# Mutations at the interface between a nanobody and CutA

The target was the divalent-cation tolerance protein CutA from Planctomycetota: MTQPTDVLVCLTTVADQQQARAIAQALLERRVAACVQIDAPIESHYCWEGRVCCEPEYRLVIKTAAGQQGRLKQTLRELHPYDVPQIVILQSVDIDPDYASWVNDQTS

The starting binder was a 123-residue nanobody: QVQLVETGGGLVQPGGSLRLSCTASGFLFSKYSMNWVRQAPGKGLEWLSRITRGGFFTKYADSVKGRFTISRDNAKNTLYLQMNSLQPDDTAVYFCARFPVGPRGQVSEADSWGQGTQVTVSS

Structure prediction before any mutation:
Amino acid sequence: MTQPTDVLVCLTTVADQQQARAIAQALLERRVAACVQIDAPIESHYCWEGRVCCEPEYRLVIKTAAGQQGRLKQTLRELHPYDVPQIVILQSVDIDPDYASWVNDQTS
Amino acid sequence: QVQLVETGGGLVQPGGSLRLSCTASGFLFSKYSMNWVRQAPGKGLEWLSRITRGGFFTKYADSVKGRFTISRDNAKNTLYLQMNSLQPDDTAVYFCARFPVGPRGQVSEADSWGQGTQVTVSS
């Protein structure tokens, strides 16, 4: 049964743990996310200016209601320290209904 | 073509304040982090401050922390530097500069500079 309480998962990364914490707090205060998890440092491997680079980053895993997609994306663009931030939004295919209800309550 | 034009420099007494502006054109200003850099007479370039494209994060060199405030107005394509408690050793040419920040936070070399504005602090 599809309901307006569907949950989205948004992934983004930053280089600084304090910036990750500040973003997480701002998203919660603005009620565009119900939960923000900050991973232990990850290694990002990529090519930049002709070189293979490896740098530590912190991933944010953001849970929000489907109706908040536009606000979340706009807010992340405003808050993010990178000029070209990684912002990837995933749609859930199934969700525990009590969890979905809680997410909607936190983002309404 | 990217252009950065600094204004607001001048002569000020020690302890005074000054606000610099940098007007940007030729690129989407709101998509880039921006910086202030200065060059005192006979000295090399000194990075002073950075502001993220949306203005949420700022960073300052220790030499100016607490006295200078970077800000931006993306609707006006303008970067600002409010300078308080100025001292003679703040005398320099002040530049705004674009240092791109890549998809993993890597800061590139400056790819755009203004011509600078002179700030002179003397009694």

The site comprised a helical surface (target Gln19 to Ala26 and Arg77 to Leu79), a loop (target His80 to Pro85), and strands bearing target Tyr46, Trp48, Glu55 and Glu57. Of the nanobody's three binding loops, CDR2 faced the helices, CDR3 faced the strands, and both joined CDR1 around target Asp83. Numbering is sequential along each chain and follows no antibody scheme.

All structures and binding effects were model predictions, and experiments might show otherwise. Each design was made from the best one so far, called the template.

## Tyr32→Arg and Thr52→His

Binder Tyr32 in CDR1 grazed target Asp83, while Thr52 in CDR2 rested on target Pro81. Replacing them with arginine and histidine was predicted to be very harmful. No reliable binding mode emerged. Histidine may have crowded the target loop, but the two mutations were not separated.

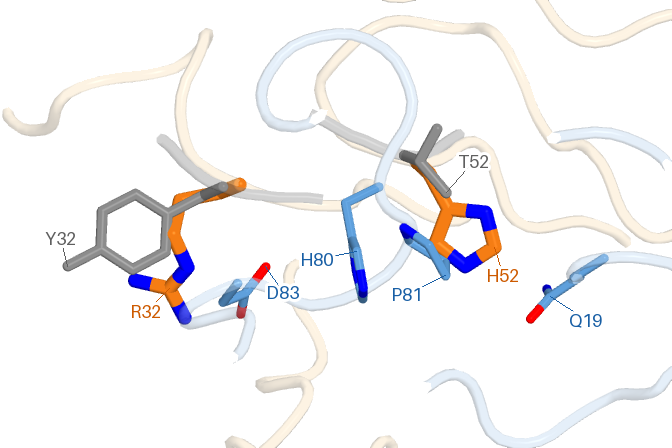
Thr52→His and Tyr32→Arg near target Gln19, His80, Pro81 and Asp83, with old side chains gray, new ones orange and target residues blue. Each close-up shows one of several predicted models, with close polar atoms joined by dashes; the description keeps to bonds found in a majority of the models.

## Val101→Met

In CDR3, Val101 lay against target Tyr82 and Asp83 and hydrogen-bonded to the latter through its backbone. With methionine, the modelled interaction got stronger, and this design became the template. Met101 touched the same residues without those bonds, while binder Arg104 and Gln106 gained hydrogen bonds to target Tyr82 and Tyr46, respectively. The longer, flexible side chain may have let CDR3 settle more favorably.

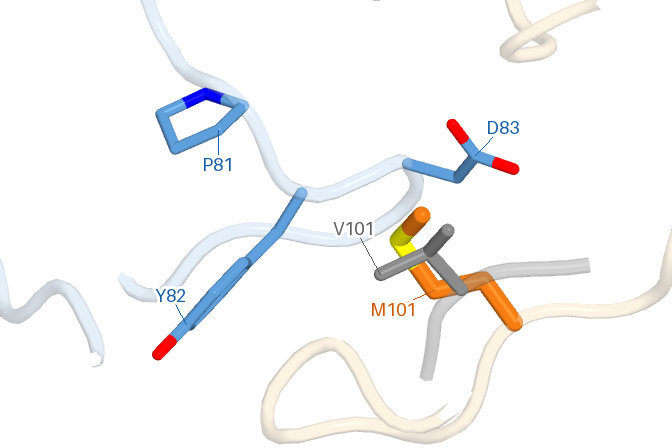
Val101→Met beside target Pro81, Tyr82 and Asp83.

## Lys31→Asp and Phe99→Leu

Lys31 in CDR1 held a positive charge near target Arg77, and Phe99 in CDR3 had no consistent partner. Mutation to aspartate and leucine was predicted to be harmful. Although Asp31 formed a salt bridge with target Arg77, Leu99 only brushed target Asp83, and binder Arg104 lost its hydrogen bond to target Tyr82. Shifts in CDR3 may have outweighed the improved charge pairing.

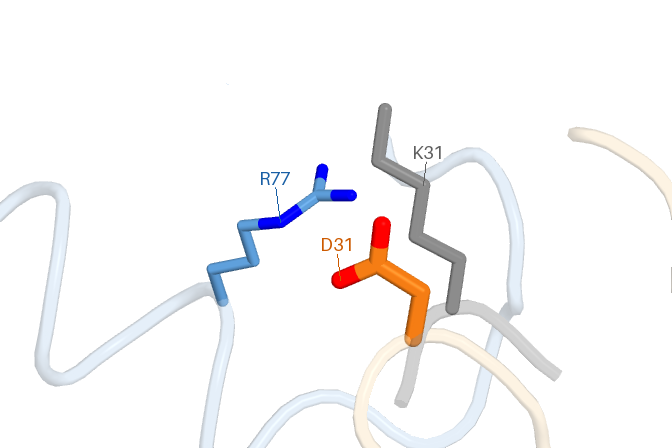
Lys31→Asp opposite target Arg77.

## Gly54→Asn, Phe57→Ser and Ser108→His

In CDR2, Gly54 skimmed target Glu78, and Phe57 covered target Gln19, Ala22, Ile23 and Pro81. Ser108 in CDR3 hydrogen-bonded to target Glu49. The triple mutation made the modelled interaction much weaker, and the nanobody could not be placed with confidence. Removing an aromatic ring from a largely nonpolar patch was a plausible cause, though either accompanying mutation could have contributed.

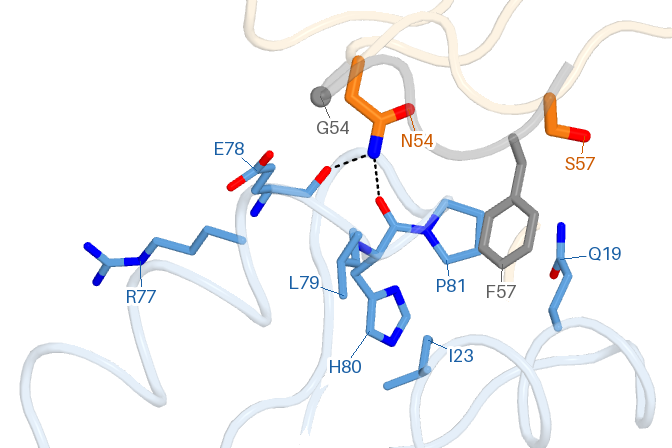
Phe57→Ser and Gly54→Asn with target Gln19, Ile23 and Arg77 to Pro81.

## Ser33→Asn

Ser33 in CDR1 hydrogen-bonded to target Asp83 through both backbone and side chain. Asparagine here was predicted to be harmful. It still bonded to Asp83 and also reached the backbone of target Pro81, but its own backbone bond was gone. Binder Arg53 gained polar contacts while leaving target Pro85. The compact geometry of serine perhaps mattered more than the added bonds.

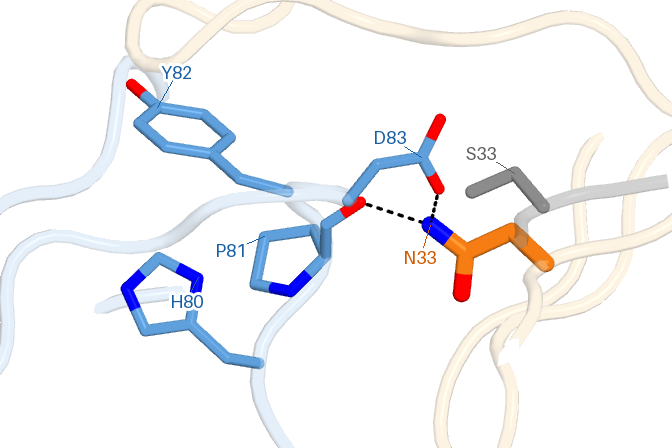
Ser33→Asn beside target His80 to Asp83.

## Gln106→Trp

Gln106 in CDR3 lay across target Tyr46 and Trp48, hydrogen-bonding to the tyrosine. The modelled interaction got weaker with tryptophan. The new ring found no lasting contact, which suggested that a slender polar side chain fitted this aromatic surface better than a bulky, rigid one.

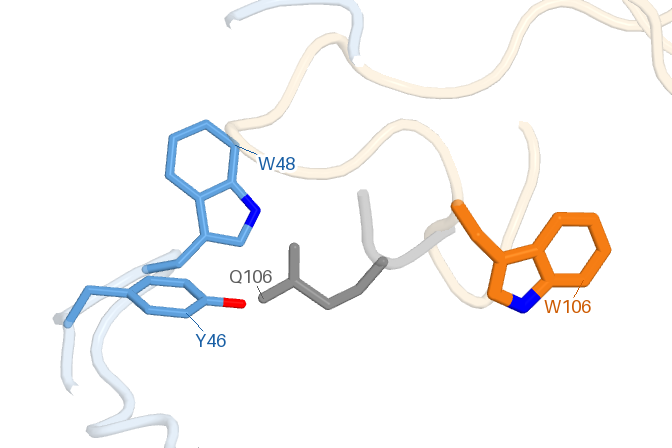
Gln106→Trp with target Tyr46 and Trp48.

## Gly54→Arg, Phe56→Val and Gly102→Tyr

Binder Gly54 and Gly102 lightly touched target Glu78 and Trp48, respectively, while Phe56 in CDR2 sat on target Ala22 and Leu79. Together, the three mutations were predicted to be very harmful. No dependable complex was obtained. Large side chains may have distorted the loops at the glycines, and valine may have been too short to reach the helices.

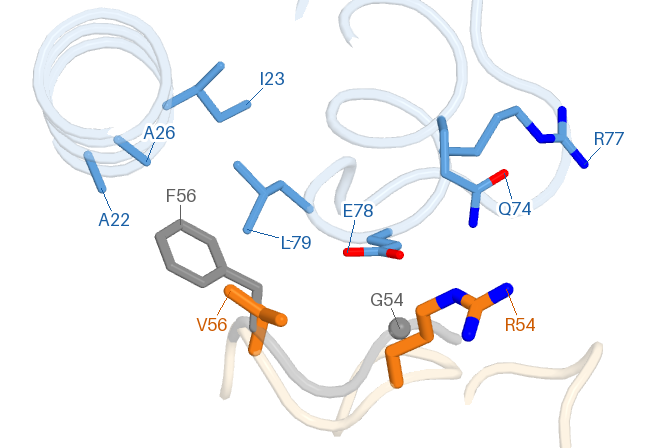
Phe56→Val and Gly54→Arg near target Ala22, Ala26, Glu78 and Leu79.

## Gly105→Leu

Gly105 in CDR3 made only glancing contact with target Tyr82. Introducing leucine weakened the modelled interaction. Leu105 reached target Pro81, but binder Met101 left target Tyr82 and met target Val84. A side chain at this position seemed to rearrange the loop at a cost that the new packing did not repay.

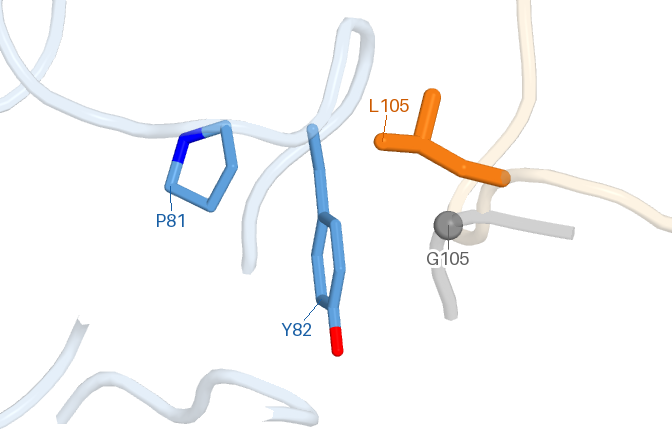
Gly105→Leu beside target Pro81 and Tyr82.

## Gly55→Arg

Gly55 in CDR2 lay just within reach of target Glu78. Arginine in its place was predicted to be harmful. It formed no salt bridge or other persistent contact, and binder Arg53 and Met101 lost their packing on target Pro85 and Tyr82, respectively. Glycine may have allowed a backbone shape less accessible to arginine.

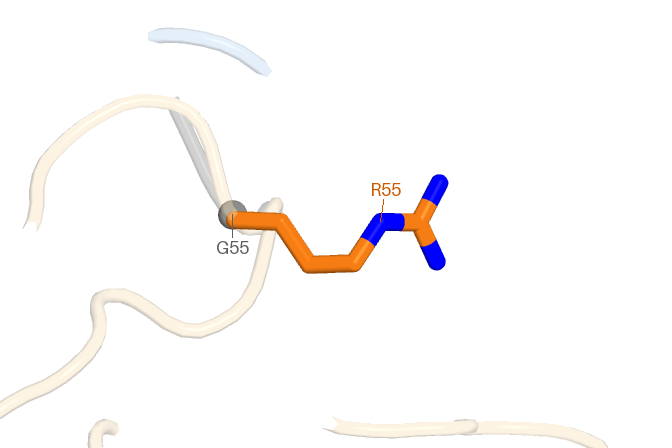
Gly55→Arg, with no target residue near enough to be drawn.

## Thr52→Ser and Pro100→Ile

Binder Thr52 rested on target Pro81, whereas Pro100 in CDR3 had no stable contact. With serine and isoleucine, the modelled interaction got weaker. Ser52 merely grazed target His80 and Pro81, and Ile100 scarcely met target Asp83. Binder Met101 regained backbone bonds to Asp83 as binder Arg104 lost its bond to target Tyr82, a mixed exchange that identified no single cause.

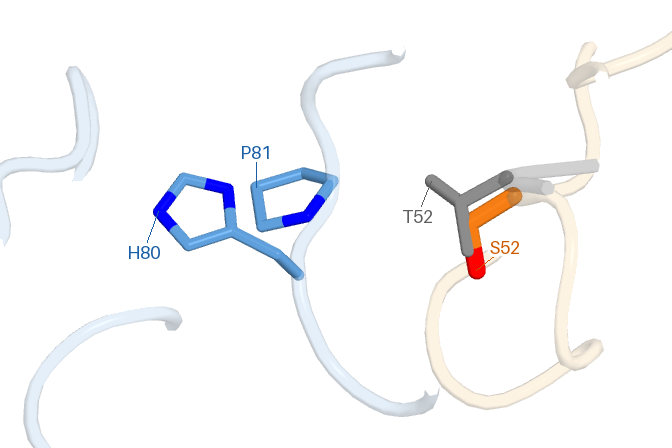
Thr52→Ser next to target His80 and Pro81.

## Phe56→Tyr

Binder Phe56 leaned on target Ala22 and Leu79. Adding a hydroxyl to its ring was predicted to be harmless but brought no clear gain, so the template was unchanged. Tyr56 retained the Leu79 contact without the one to Ala22, and binder Arg104 gained a hydrogen bond to target Thr13. Either aromatic ring appeared adequate here.

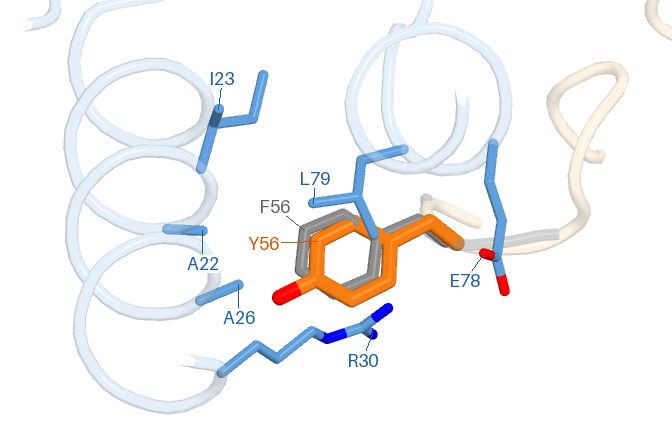
Phe56→Tyr among target Ala22, Ile23, Ala26 and Leu79.

## Arg53→Leu, Arg104→Pro and Ser108→Ala

Arg53 in CDR2 hydrogen-bonded to the backbones of target Asp83 and the like-charged Arg77, and touched target Pro85. Arg104 in CDR3 lay along target Ser44 and Tyr46, with a salt bridge to target Glu57 and a backbone bond to target Tyr82. Binder Ser108 bonded to target Glu49. Mutating all three was predicted to be very harmful and left the binding orientation uncertain. Lost polar contacts and the rigidity of proline were both possible causes.

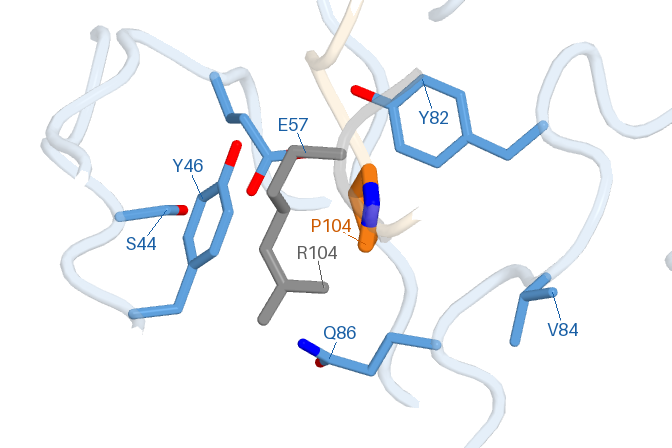
Arg104→Pro near target Ser44, Tyr46, Glu57 and Tyr82.

## Lys31→Asp, Pro100→Ile and Arg104→Gly

In the template, Lys31 faced the like charge of target Arg77, Pro100 lacked a steady partner, and Arg104 engaged target Ser44, Tyr46, Glu57 and Tyr82. These mutations were jointly predicted to be helpful, and all three entered the template.

Gly104 hydrogen-bonded through its backbone to target Tyr46, and binder Met101 recovered a backbone bond to target Asp83. Asp31 lightly touched target Arg77 and Asp83, while Ile100 skimmed target Trp48, Asp83 and Val84. Relief of repulsion and a more pliable CDR3 may have outweighed the lost salt bridge. Asp31 and Ile100 had each appeared in a weaker design, so their value may have depended on their companions.

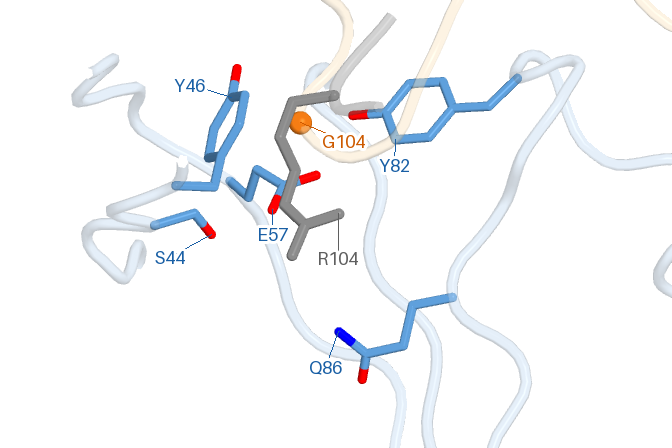
Arg104→Gly near target Ser44, Tyr46, Glu57 and Tyr82.

## Phe57→Ile and Gly104→Ala

Binder Phe57 spanned target Gln19, Ala22, Ile23 and Pro81, and the backbone of binder Gly104 bonded to target Tyr46. With isoleucine and alanine, the modelled interaction got much weaker. Ile57 contacted only target Leu79, and neighboring Phe56 came away from target Ala22 and Ile23. Ala104 touched Tyr46 without the hydrogen bond. A branched side chain probably could not replace the broad ring, although alanine may have shared responsibility.

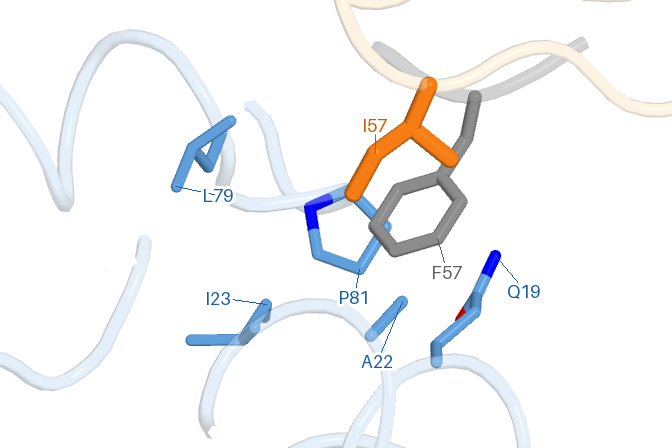
Phe57→Ile among target Gln19, Ala22, Ile23, Leu79 and Pro81.

## Thr52→Ser and Phe99→Leu

Binder Thr52 still sat against target Pro81, and binder Phe99 now brushed target Asp83. The two smaller side chains were predicted to be helpful, and the design became the template. Ser52 made slight contact with target Leu79, His80 and Pro81, and Leu99 remained marginal to Asp83. These contacts did not explain the gain. Both mutations had featured in weaker designs, with different partners and an earlier template.

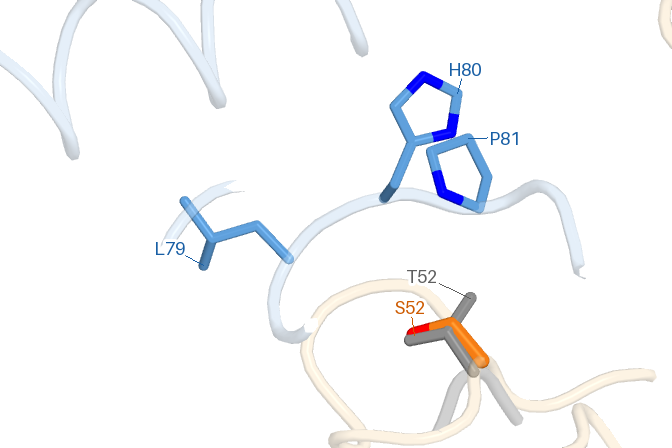
Thr52→Ser beside target Leu79, His80 and Pro81.

## Phe56→Tyr, Gly104→Leu and Gly105→Trp

Binder Phe56 covered target Ala22, Ala26 and Leu79. In CDR3, Gly104 bonded to target Tyr46, and Gly105 grazed target Tyr46, Glu57 and Tyr82. Enlarging all three made the modelled interaction far weaker.

Tyr56 bonded to the backbone of target Ala22, Leu104 lay on target Ser44, Tyr46 and Glu57, and Trp105 reached target Ala15, Glu55 and Tyr82. However, the backbone bond at position 104 vanished, binder Ile100 left target Trp48, and binder Gln106 lost its packing on target Cys53 and its bond to target Glu55. Since Tyr56 alone had been tolerated earlier, replacing the glycines was the likelier cause.

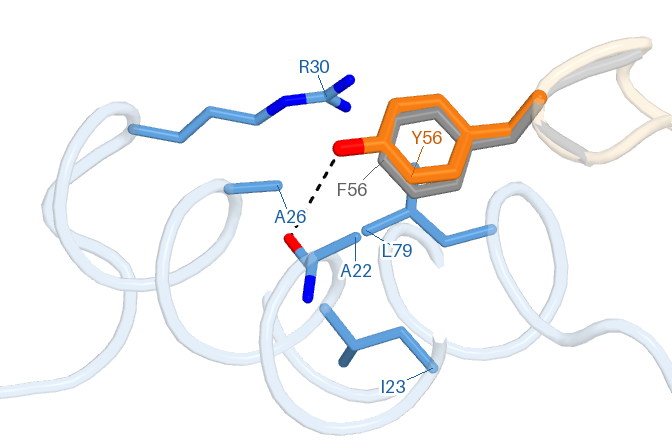
Phe56→Tyr with target Ala22, Ile23, Ala26, Arg30 and Leu79.

## Arg50→Gln and Phe57→Leu

In CDR2, Arg50 formed a salt bridge with target Asp83, and Phe57 contacted target Gln19, Ala22, Ile23, Leu79 and Pro81. The pair of mutations was predicted to be harmful. Gln50 exchanged the salt bridge for a hydrogen bond to the Pro81 backbone, while Leu57 no longer reached Ala22 or Leu79. Either the missing charge or the reduced nonpolar coverage could have accounted for the decline.

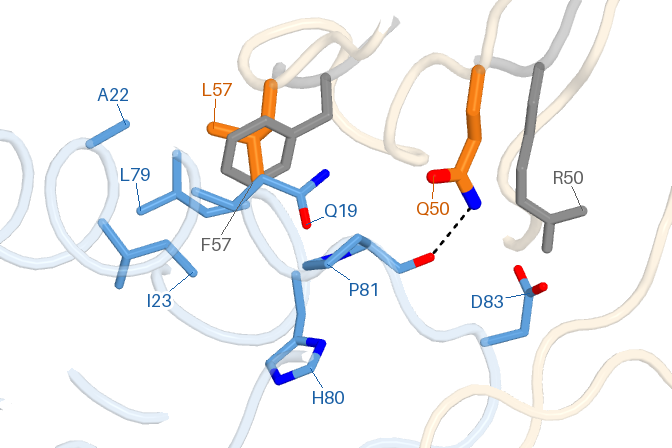
Phe57→Leu and Arg50→Gln near target Gln19, Ala22, Ile23, Leu79, Pro81 and Asp83.

## The resulting design and the preferences of the site

The best design combined Lys31→Asp, Thr52→Ser, Phe99→Leu, Pro100→Ile, Val101→Met and Arg104→Gly. Its modelled interaction was far stronger than that of the starting nanobody, and its interface was predicted with confidence.

Its sequence was: QVQLVETGGGLVQPGGSLRLSCTASGFLFSDYSMNWVRQAPGKGLEWLSRISRGGFFTKYADSVKGRFTISRDNAKNTLYLQMNSLQPDDTAVYFCARLIMGPGGQVSEADSWGQGTQVTVSS

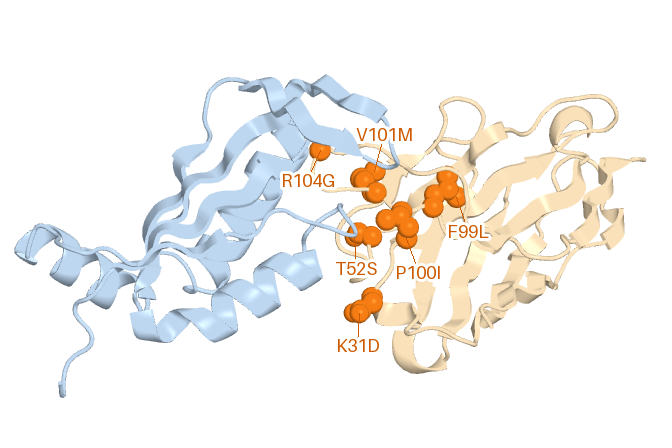
The whole final complex, with the target pale blue, the binder pale orange and side chains that differ from the start as orange spheres.

The predictions favored a binder that surrounded target Asp83 with polar partners: a small hydrogen-bonding serine at position 33, a positive charge at 50, and the backbone of residue 101. Methionine at 101, lying against target Tyr82, was the only mutation predicted to help in isolation. Nearby, binder Arg53 bonded to the target backbone, and an acidic residue at 31 complemented target Arg77.

On the target helices, the favored designs kept aromatic rings at binder positions 56 and 57. Tyrosine was tolerated at 56, whereas every design lacking Phe57 was predicted to be weaker, although each carried other mutations. Against target Tyr46 and Trp48, the preferred CDR3 offered nonpolar Ile100 and Pro103, a flexible Gly104 and a slender, polar Gln106.

The predictions argued against enlarging binder Ser33 or Gln106, and against adding bulk at the glycines at 55 and 105, with less direct evidence for those at 54, 102 and 104. New contacts often came at the expense of existing ones, and the smaller Ser52 and Leu99 were favored only as a pair on the remodelled template.